User: The target is a DUF4286 family protein from Bacteroidota, and the binder is a 73-residue minibinder.

Target sequence: MYLYNITYLVSHDIEQDWMRWMKELHVPEMLSTELFTHYRIMRLIEVDQTEGITYAFQFYIEKSVDYKKYISDFAPALRQKAIEKWGDQVVAFRTLMETVQ

Starting binder: MAALIIELEVPSNSGGTLFVTFTIDVEEVTEEKLEKLIEELEDIYEEHKNKLAKTIIKLLIEFIRELIEALKQ

Backbone model:
């Protein structure tokens, strides 16, 4: 099982509207691809919060082929929609991790 | 066949969005390669004007430094 972690830094000005949009529109659209099993939202607490609030959106993926399909077939359009709405008020870095048990 | 994949998404200085992707095969994840990645990120940090972008680049650099410390064990 894989963890697709997206670390977002969101400007204070839009944070509440962005979180609502994430939960009501963007994440549901990501889940509609059926490539993720579930997700969690975490807020980072010991980081520089001068410019905004940092969240980790953690998406669980069963197989590496599902990750590759998401990145190739769905991510470009979904990311473009987010960029068109929020512009430079949201930045991110993404990491792919494998669960160890 | 696992890899370390890191992708940075920040505004471009010339408009639009910059995506920078780093992929390192697990067998090739070394302190040297991670330090070179930090150098690349520091260059992007110094050239970038957007404060939000500089903040997340710095956070990513700190994340990679933690990975380097973990490799020393």
């Amino acid at each position: 099982m894989y963890l697709y972690n997206i670390t977002y830094l969101v400007s204070h000005d839009i944070e509440q509207d962005w979180m609502r949009w994430m939960k009501e529109l963007h994440v549901p659209e990501m889940l509609s691809t059926e490539l993720f099993t579930h997700y969690r939202i975490m807020r980072l607490i010991e980081v520089d919060q001068t410019e905004g609030i940092t969240y980790a959106f953690q998406f669980y993926i069963e197989k590496s082929v599902d990750y590759k399909k998401y990145i190739s077939d769905f991510a470009p359009a979904l990311r473009q929609k987010a960029i068109e709405k929020w512009g430079d008020q949201v930045v991110a870095f993404r990491t792919l991790m494998e669960t160890v048990q | 066949m696992a890899a370390l994949i890191i992708e940075l998404e920040v505004p471009s200085n010339s408009g639009g969005t910059l995506f920078v992707t780093f992929t390192i095969d697990v067998e090739e994840v070394t302190e040297e390669k991670l330090e070179k990645l930090i150098e690349e990120l520091e260059d992007i940090y110094e050239e970038h004007k957007n404060k939000l972008a500089k903040t997340i680049i710095k956070l990513l650099i700190e994340f990679i430094r933690e990975l380097i410390e973990a490799l020393k064990q």

Where do they meet?

Model: The site centres on a target strand running through V91, F93 and L96. The binder's first strand pairs with it, the second strand rests against a target helix, and the second helix covers the neighbouring sheet. Every structure and binding outcome here is computed, with nothing measured.

User: Each step mutates the incumbent, the best binder so far. State whether T17I, L52M, L60I and F63S are favourable or unfavourable for binding.

Model: Unfavourable, as predicted. In the second helix, M52 trades target V90 for target V10 and S11, I60 stays on target F93, and S63 gives up a faint contact with target T95. On the second strand, I17 keeps target I83, while F19 loses target R79. No single mutation can be blamed.

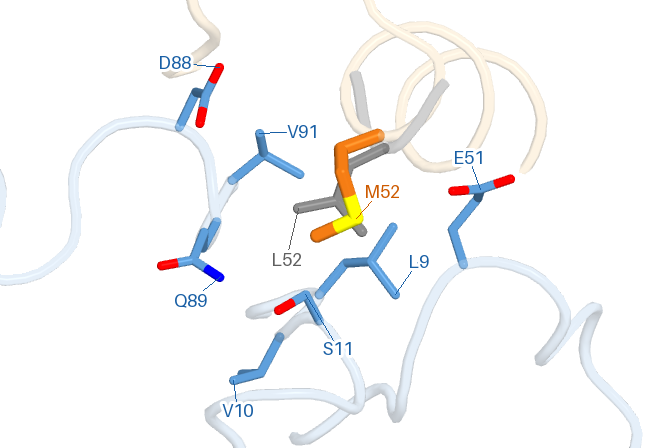
L52M beside target L9, V10, S11 and V91, with the old side chain gray, the new one orange and target residues blue. Each close-up shows one of several predicted models, with close polar atoms joined by dashes; a bond that most other predictions lack is treated as absent in the text.

User: True or false: with A2R, E7Q, K51Q and L60F, the binder no longer binds as well as the incumbent.

Model: True, it is predicted to bind less well. On the first strand, E7's salt bridges to target R79 and R94 become hydrogen bonds, and a neutral amide probably suits two arginines less. R2 gains a salt bridge to target E98, Q51 and F60 keep their partners, and F19 again loses target R79.

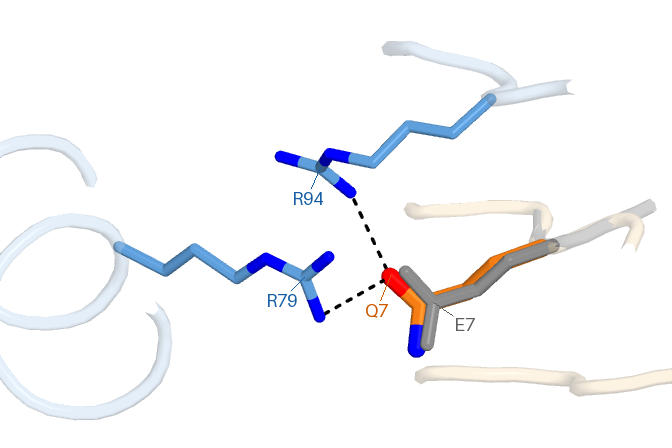
E7Q with target R79 and R94.

User: Suppose someone swaps in E7G, E9Q, L52M and L60K. Is that an upgrade?

Model: No, a large predicted downgrade. G7 keeps its backbone pairing but has no side chain for the target arginines, and Q9 hydrogen-bonds to target R94 where E9 makes a salt bridge. K60 hydrogen-bonds to target T7 but brings charge against target F93, which L59 leaves. Lost charge pairing and a less hydrophobic helix face may both contribute.

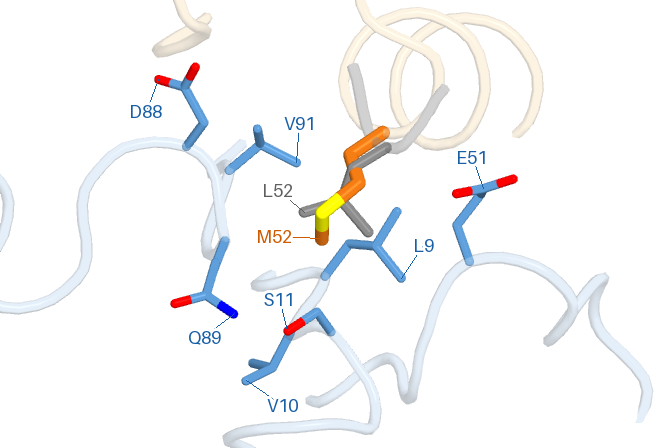
L52M among target L9, V10, S11, Q89 and V91.

User: Are M1Y, E7S, V10K and T17I favourable or unfavourable?

Model: Strongly unfavourable in the prediction, which cannot place the binder reliably. The new contacts are therefore unknown, but serine removes the charge facing target R79 and R94, and lysine replaces a hydrophobic valine lying against target V91.

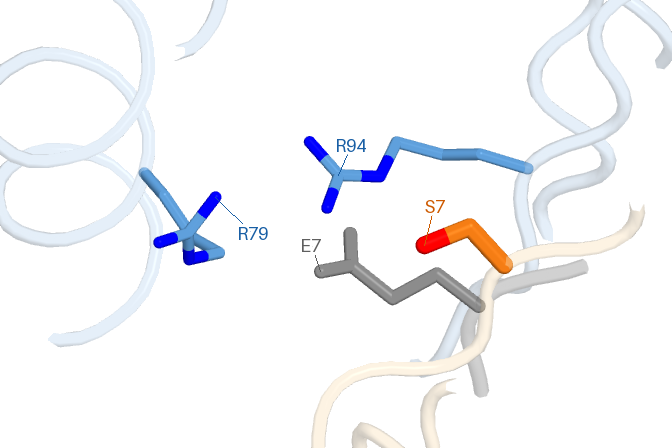
E7S with target R79 and R94.

User: True or false: E7D, L8F, L52H and A53L leave binding weaker than the incumbent's.

Model: True, predicted binding is much weaker, with no dependable arrangement of the complex. Aspartate keeps E7's charge but may be too short for the target arginines. Histidine makes position 52, by target L9 and V91, more polar, while F8 and L53 add bulk at marginal contacts. Any of these could matter.

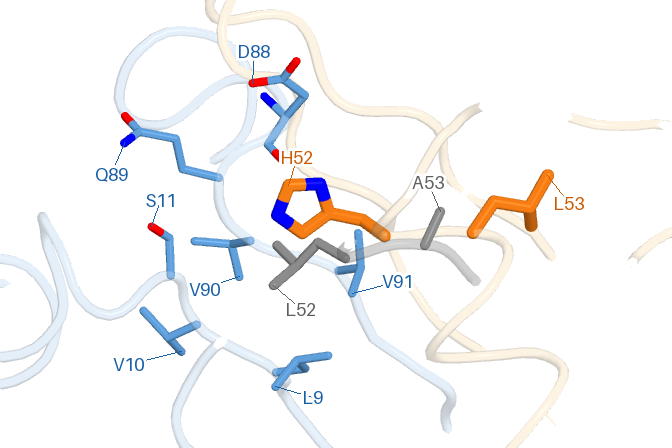
L52H and A53L laid onto the earlier design's pose, near target L9, Q89 and V91.

User: Would E9Q, K51R and L52R be an upgrade?

Model: Yes, a predicted upgrade, and all three enter the incumbent. At the start of the second helix, R51 and R52 each form a salt bridge with target E51. R52 still lies against target L9 and V91 and adds hydrogen bonds to the backbone of target E51 and D88, so its long stem and charged tip seem to suit this mixed surface. Q9 exchanges a salt bridge to target R94 for a hydrogen bond. The credit belongs to the set.

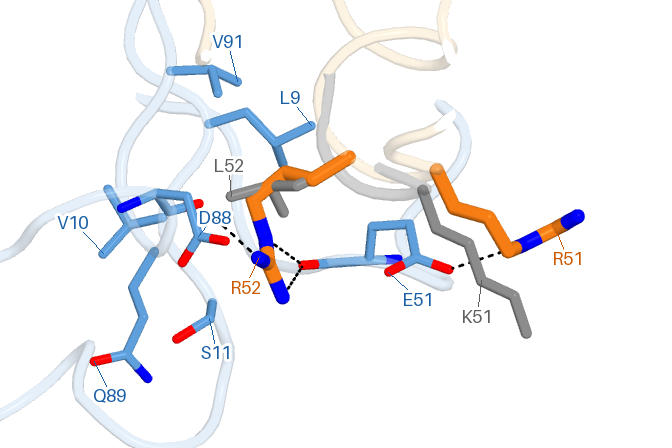
L52R and K51R with target L9, E51, D88 and V91.

User: State whether F19H, L60F and F63M are favourable or unfavourable.

Model: Strongly unfavourable, by prediction. F19 rests on target R79 and I83, whereas the smaller, more polar H19 holds no lasting contact, which may loosen that side of the interface. F60 stays on target F93, M63 moves there from target T95, and L59 shifts away to target L44 and V47.

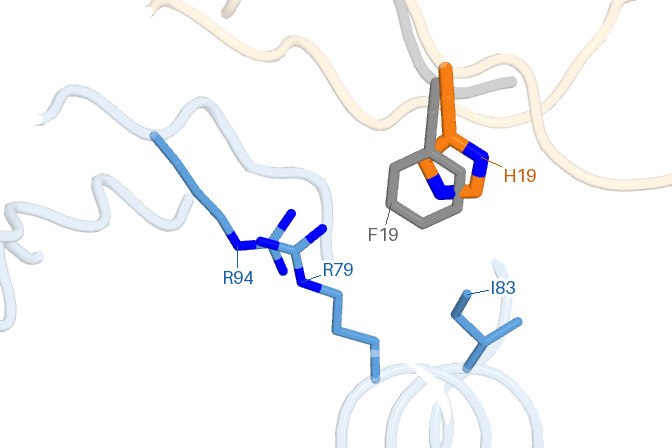
F19H with target R79, I83 and R94.

User: True or false: with T17S, L59I, L60K and F63L, binding falls below the incumbent's.

Model: True, it is expected to fall far below. S17 only grazes target I83, and F19 loses the target helix. I59 moves from target F93 to target V47, L63 leaves target T95, and K60 sits against target F93 while hydrogen-bonding to target T7. Both hydrophobic patches appear disturbed.

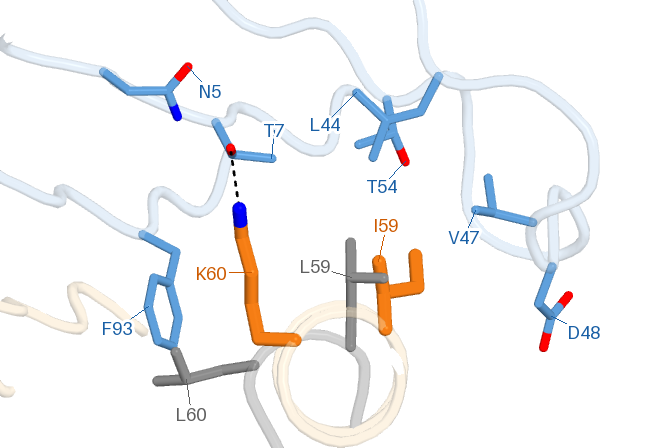
L59I and L60K with target T7, V47 and F93.

User: Suppose I5T, N50S, R52K and I56L go in. Is that an upgrade?

Model: No, a modelled downgrade. T5 loses isoleucine's packing on target Y67 and L96 and its backbone bond to the latter, suggesting that the strand pairing frays. K52 loses the salt bridge to target E51 and the bond to target D88, but hydrogen-bonds to target S11. S50 drops a marginal contact, and L56 keeps the same partners.

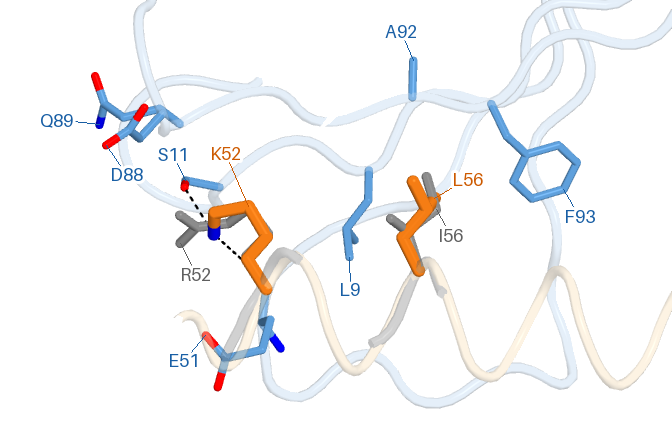
R52K and I56L with target L9, S11, E51 and F93.

User: Are F19Y, R52H, I56Y and L59F favourable or unfavourable?

Model: Strongly unfavourable, with no trustworthy predicted complex. In the incumbent, I56 and L59 lie against target F93, where aromatic rings may be too bulky. Histidine also lacks R52's reach, and Y19 adds a hydroxyl to a ring facing the target helix, so the cause stays open.

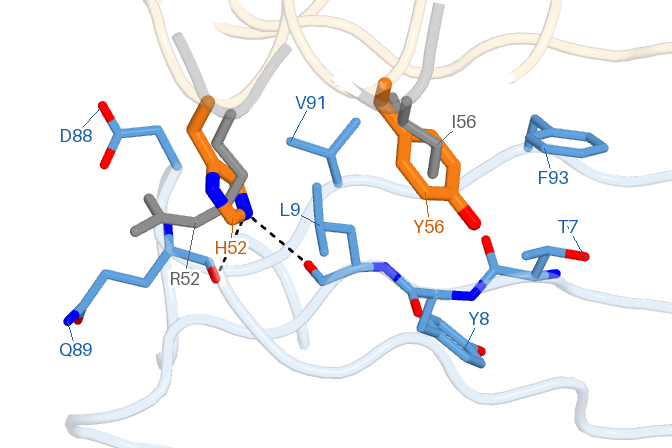
R52H and I56Y with target L9, D88, V91 and F93.

User: True or false: with A2S, E28Q, N50S and I56L, the binder no longer matches the incumbent.

Model: False; it is predicted to bind about as well, and the incumbent stays. L56 covers target L9, V91, A92 and F93 as isoleucine does, consistent with their similar size and hydrophobicity. The other mutations sit in loops with little or no target contact.

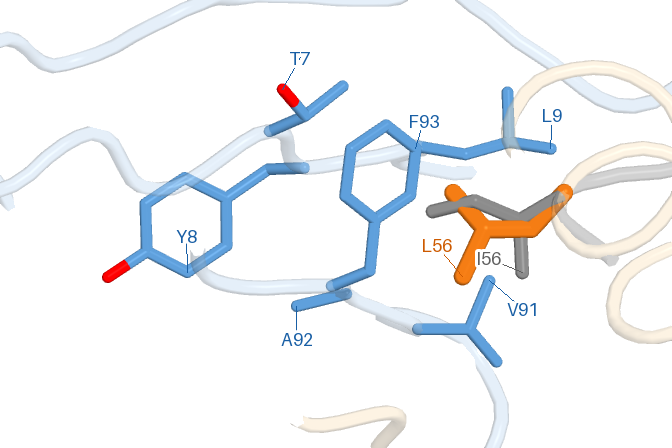
I56L with target L9, V91, A92 and F93.

User: Would swapping in T17S, N50K, L59E and L60Y be an upgrade?

Model: No, a large computed downgrade, leaving the binder's placement uncertain. L59 and L60 both touch target F93 in the incumbent. Burying a glutamate there is probably costly, and tyrosine may crowd the patch, though S17 also removes a methyl group near target I83.

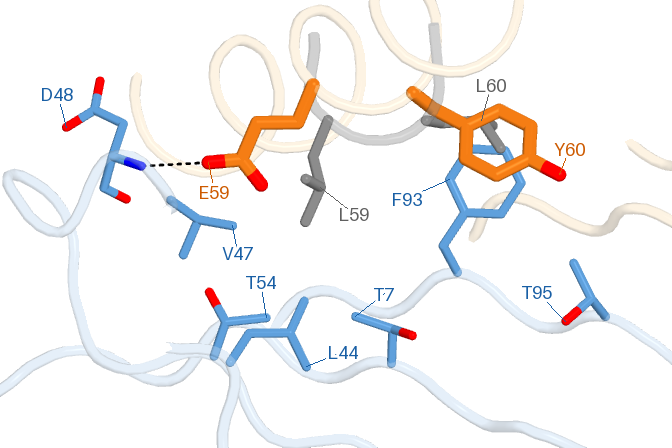
L59E and L60Y with target T7, V47, D48 and F93.

User: State whether A2N, T17L, R52S and I56W are favourable or unfavourable.

Model: Strongly unfavourable; the prediction finds no convincing way to seat the binder. Serine is probably too short to span target L9, E51 and D88 as R52 does, and tryptophan may overfill I56's place between target L9 and F93. Neither effect is isolated.

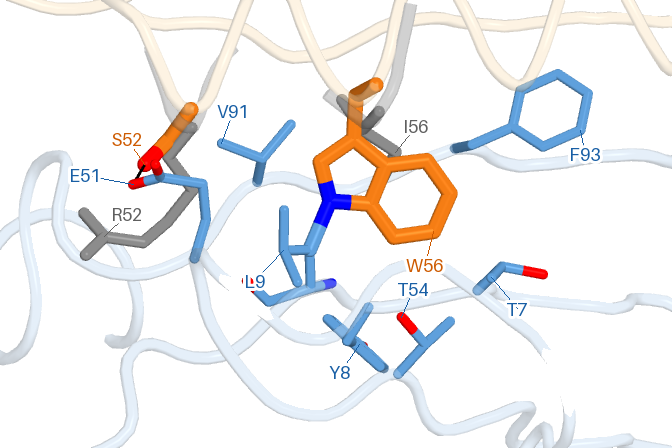
I56W and R52S with target L9, E51, V91 and F93.

User: True or false: A2N, F22W, T23D and E47K make binding weaker than the incumbent's.

Model: False; predicted binding improves, and this becomes the incumbent. The contacts do not explain why. N2 only brushes target Y2 and E98, much as alanine brushes the latter. Positions 22 and 23 in the second strand and 47 in the first helix have no stable target contact before or after.

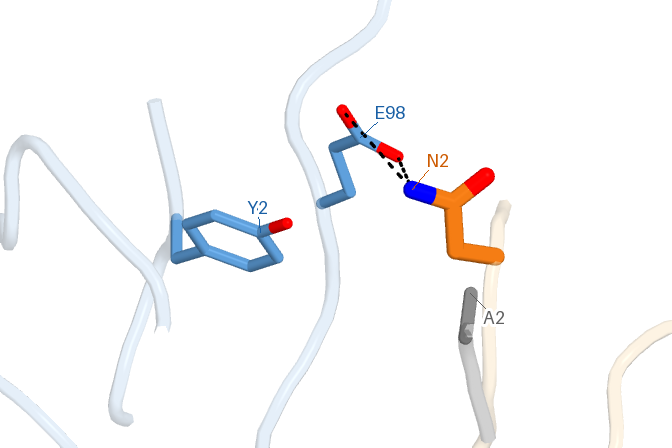
A2N with target Y2 and E98.

User: Suppose someone introduces N2S, R51P, R52L and L59I. An upgrade?

Model: No, more of a wash in the prediction, so the incumbent stays. Both salt bridges to target E51 disappear, but P51 still touches that residue and L52 lies on target L9, V90 and V91. I59 keeps target F93 and adds target V47 and T54. Either the extra packing compensates or those salt bridges contribute little.

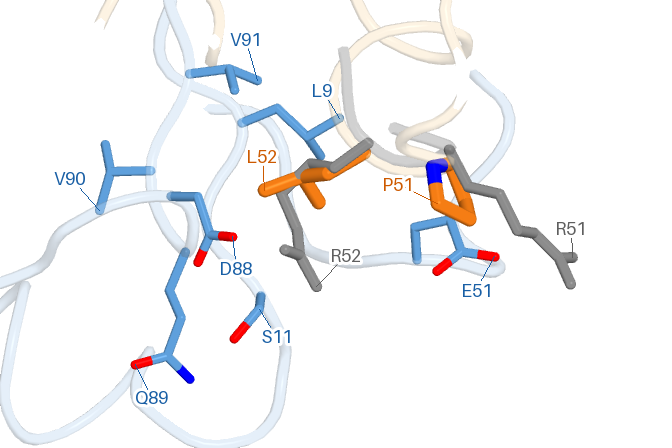
R52L and R51P with target L9, E51, V90 and V91.

User: Are A3H, E35N and K49R favourable or unfavourable?

Model: Neither; they look neutral in the prediction and are not kept. On the first strand, H3 skims target L96 just as alanine does. Position 35 in the first helix and 49 in a loop stay off the interface.

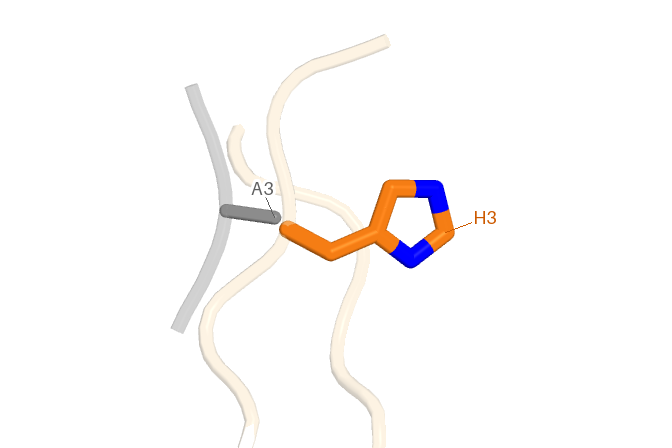
A3H, with no target residue near enough to draw.

User: True or false: with P11V, R51V, A53D and F63S, the binder falls short of the incumbent.

Model: True, it is expected to bind far less well. V11 keeps target D88 but loses target V91, as does binder V10, while D53 puts a charge beside that hydrophobic target residue. V51 cannot form the salt bridge to target E51, and S63 loses the packing on target T95. Poorer cover of target V91 is one plausible cause.

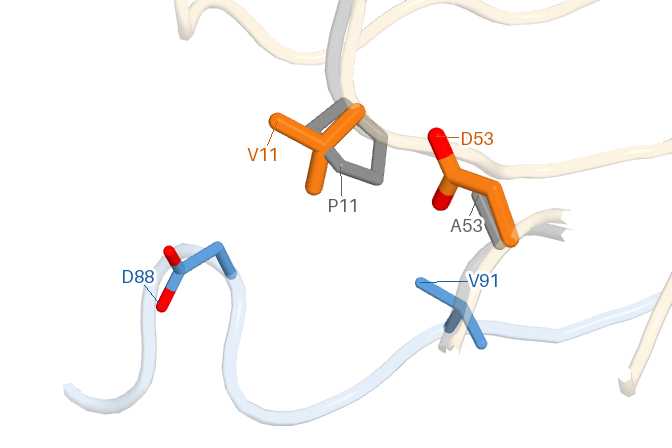
P11V and A53D with target D88 and V91.

User: Would A3H, I24L and I56L be an upgrade?

Model: No, a predicted wash, and the incumbent stands. L56 loses target T7 but retains target L9, V91, A92 and F93, again suggesting that leucine fits here. H3 remains marginal, and position 24 on the second strand does not engage the target.

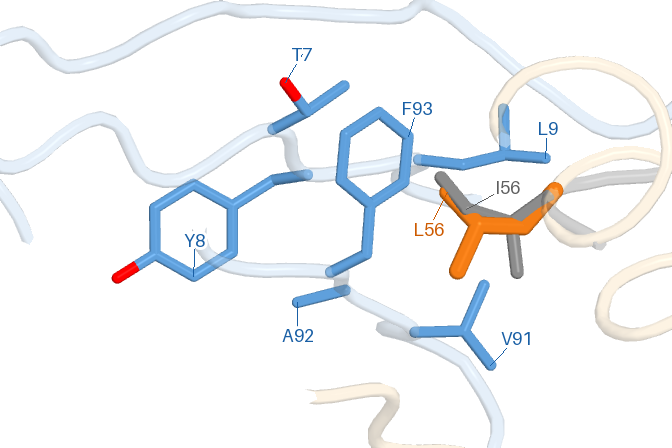
I56L with target T7, L9, V91 and F93.

User: State whether I5D, I6E and A53W are favourable or unfavourable.

Model: Strongly unfavourable, with no reliable modelled placement. Acids replace two hydrophobic residues of the pairing strand, including I5, which lies on target Y67 and L96. Aspartate is also a poor strand former, and W53 adds bulk near target V91. The damage could involve the binder's fold as well as its interface.

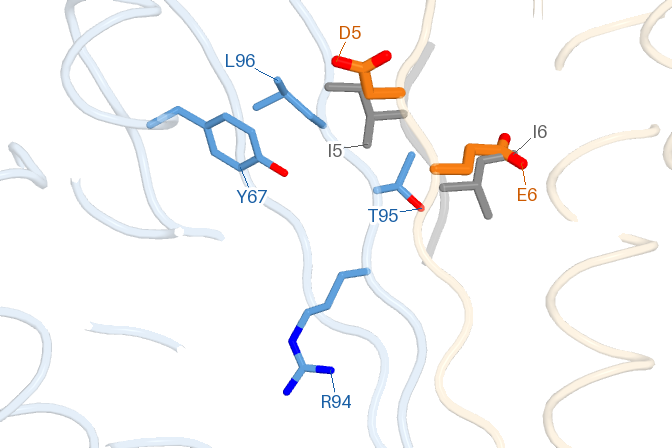
I5D and I6E with target Y67, R94, T95 and L96.

User: Which design is best overall?

Model: The incumbent carrying A2N, E9Q, F22W, T23D, E47K, K51R and L52R. It is predicted to bind far better than the start, and its interface is modelled with confidence.

Final binder: MNALIIELQVPSNSGGTLFVTWDIDVEEVTEEKLEKLIEELEDIYEKHKNRRAKTIIKLLIEFIRELIEALKQ

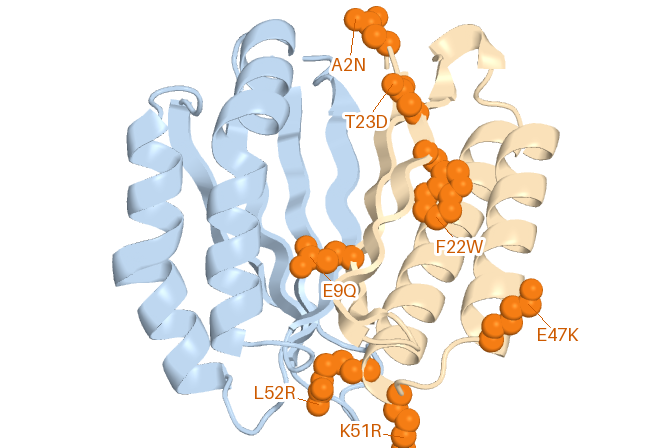
The whole final complex, with the target pale blue, the binder pale orange and side chains that differ from the start as orange spheres.

User: What does this target want from a binder?

Model: The predictions favour a strand whose positions 5, 7 and 9 pair with the backbone of target L96, R94 and A92. Because mutations come in groups, each side-chain preference is an inference. Hydrophobic I5 suits target Y67 and L96, glutamate at 7 suits target R79 and R94, and glutamine serves at 9. Binder V10 and P11 cover target V91, while T17 and F19 hold the helix around target I83.

On the second helix, they favour isoleucine or leucine at 56, aliphatic residues at 59 and 60 against target F93, and phenylalanine at 63 by target T95. Arginines at 51 and 52 complement target E51, although a variant with P51, L52 and I59 fares about as well.

Designs fare worse in the predictions when they shorten or neutralise E7, make position 5 polar, replace F19 or F63, put an aromatic ring at 56, or bring charge against target V91 or F93.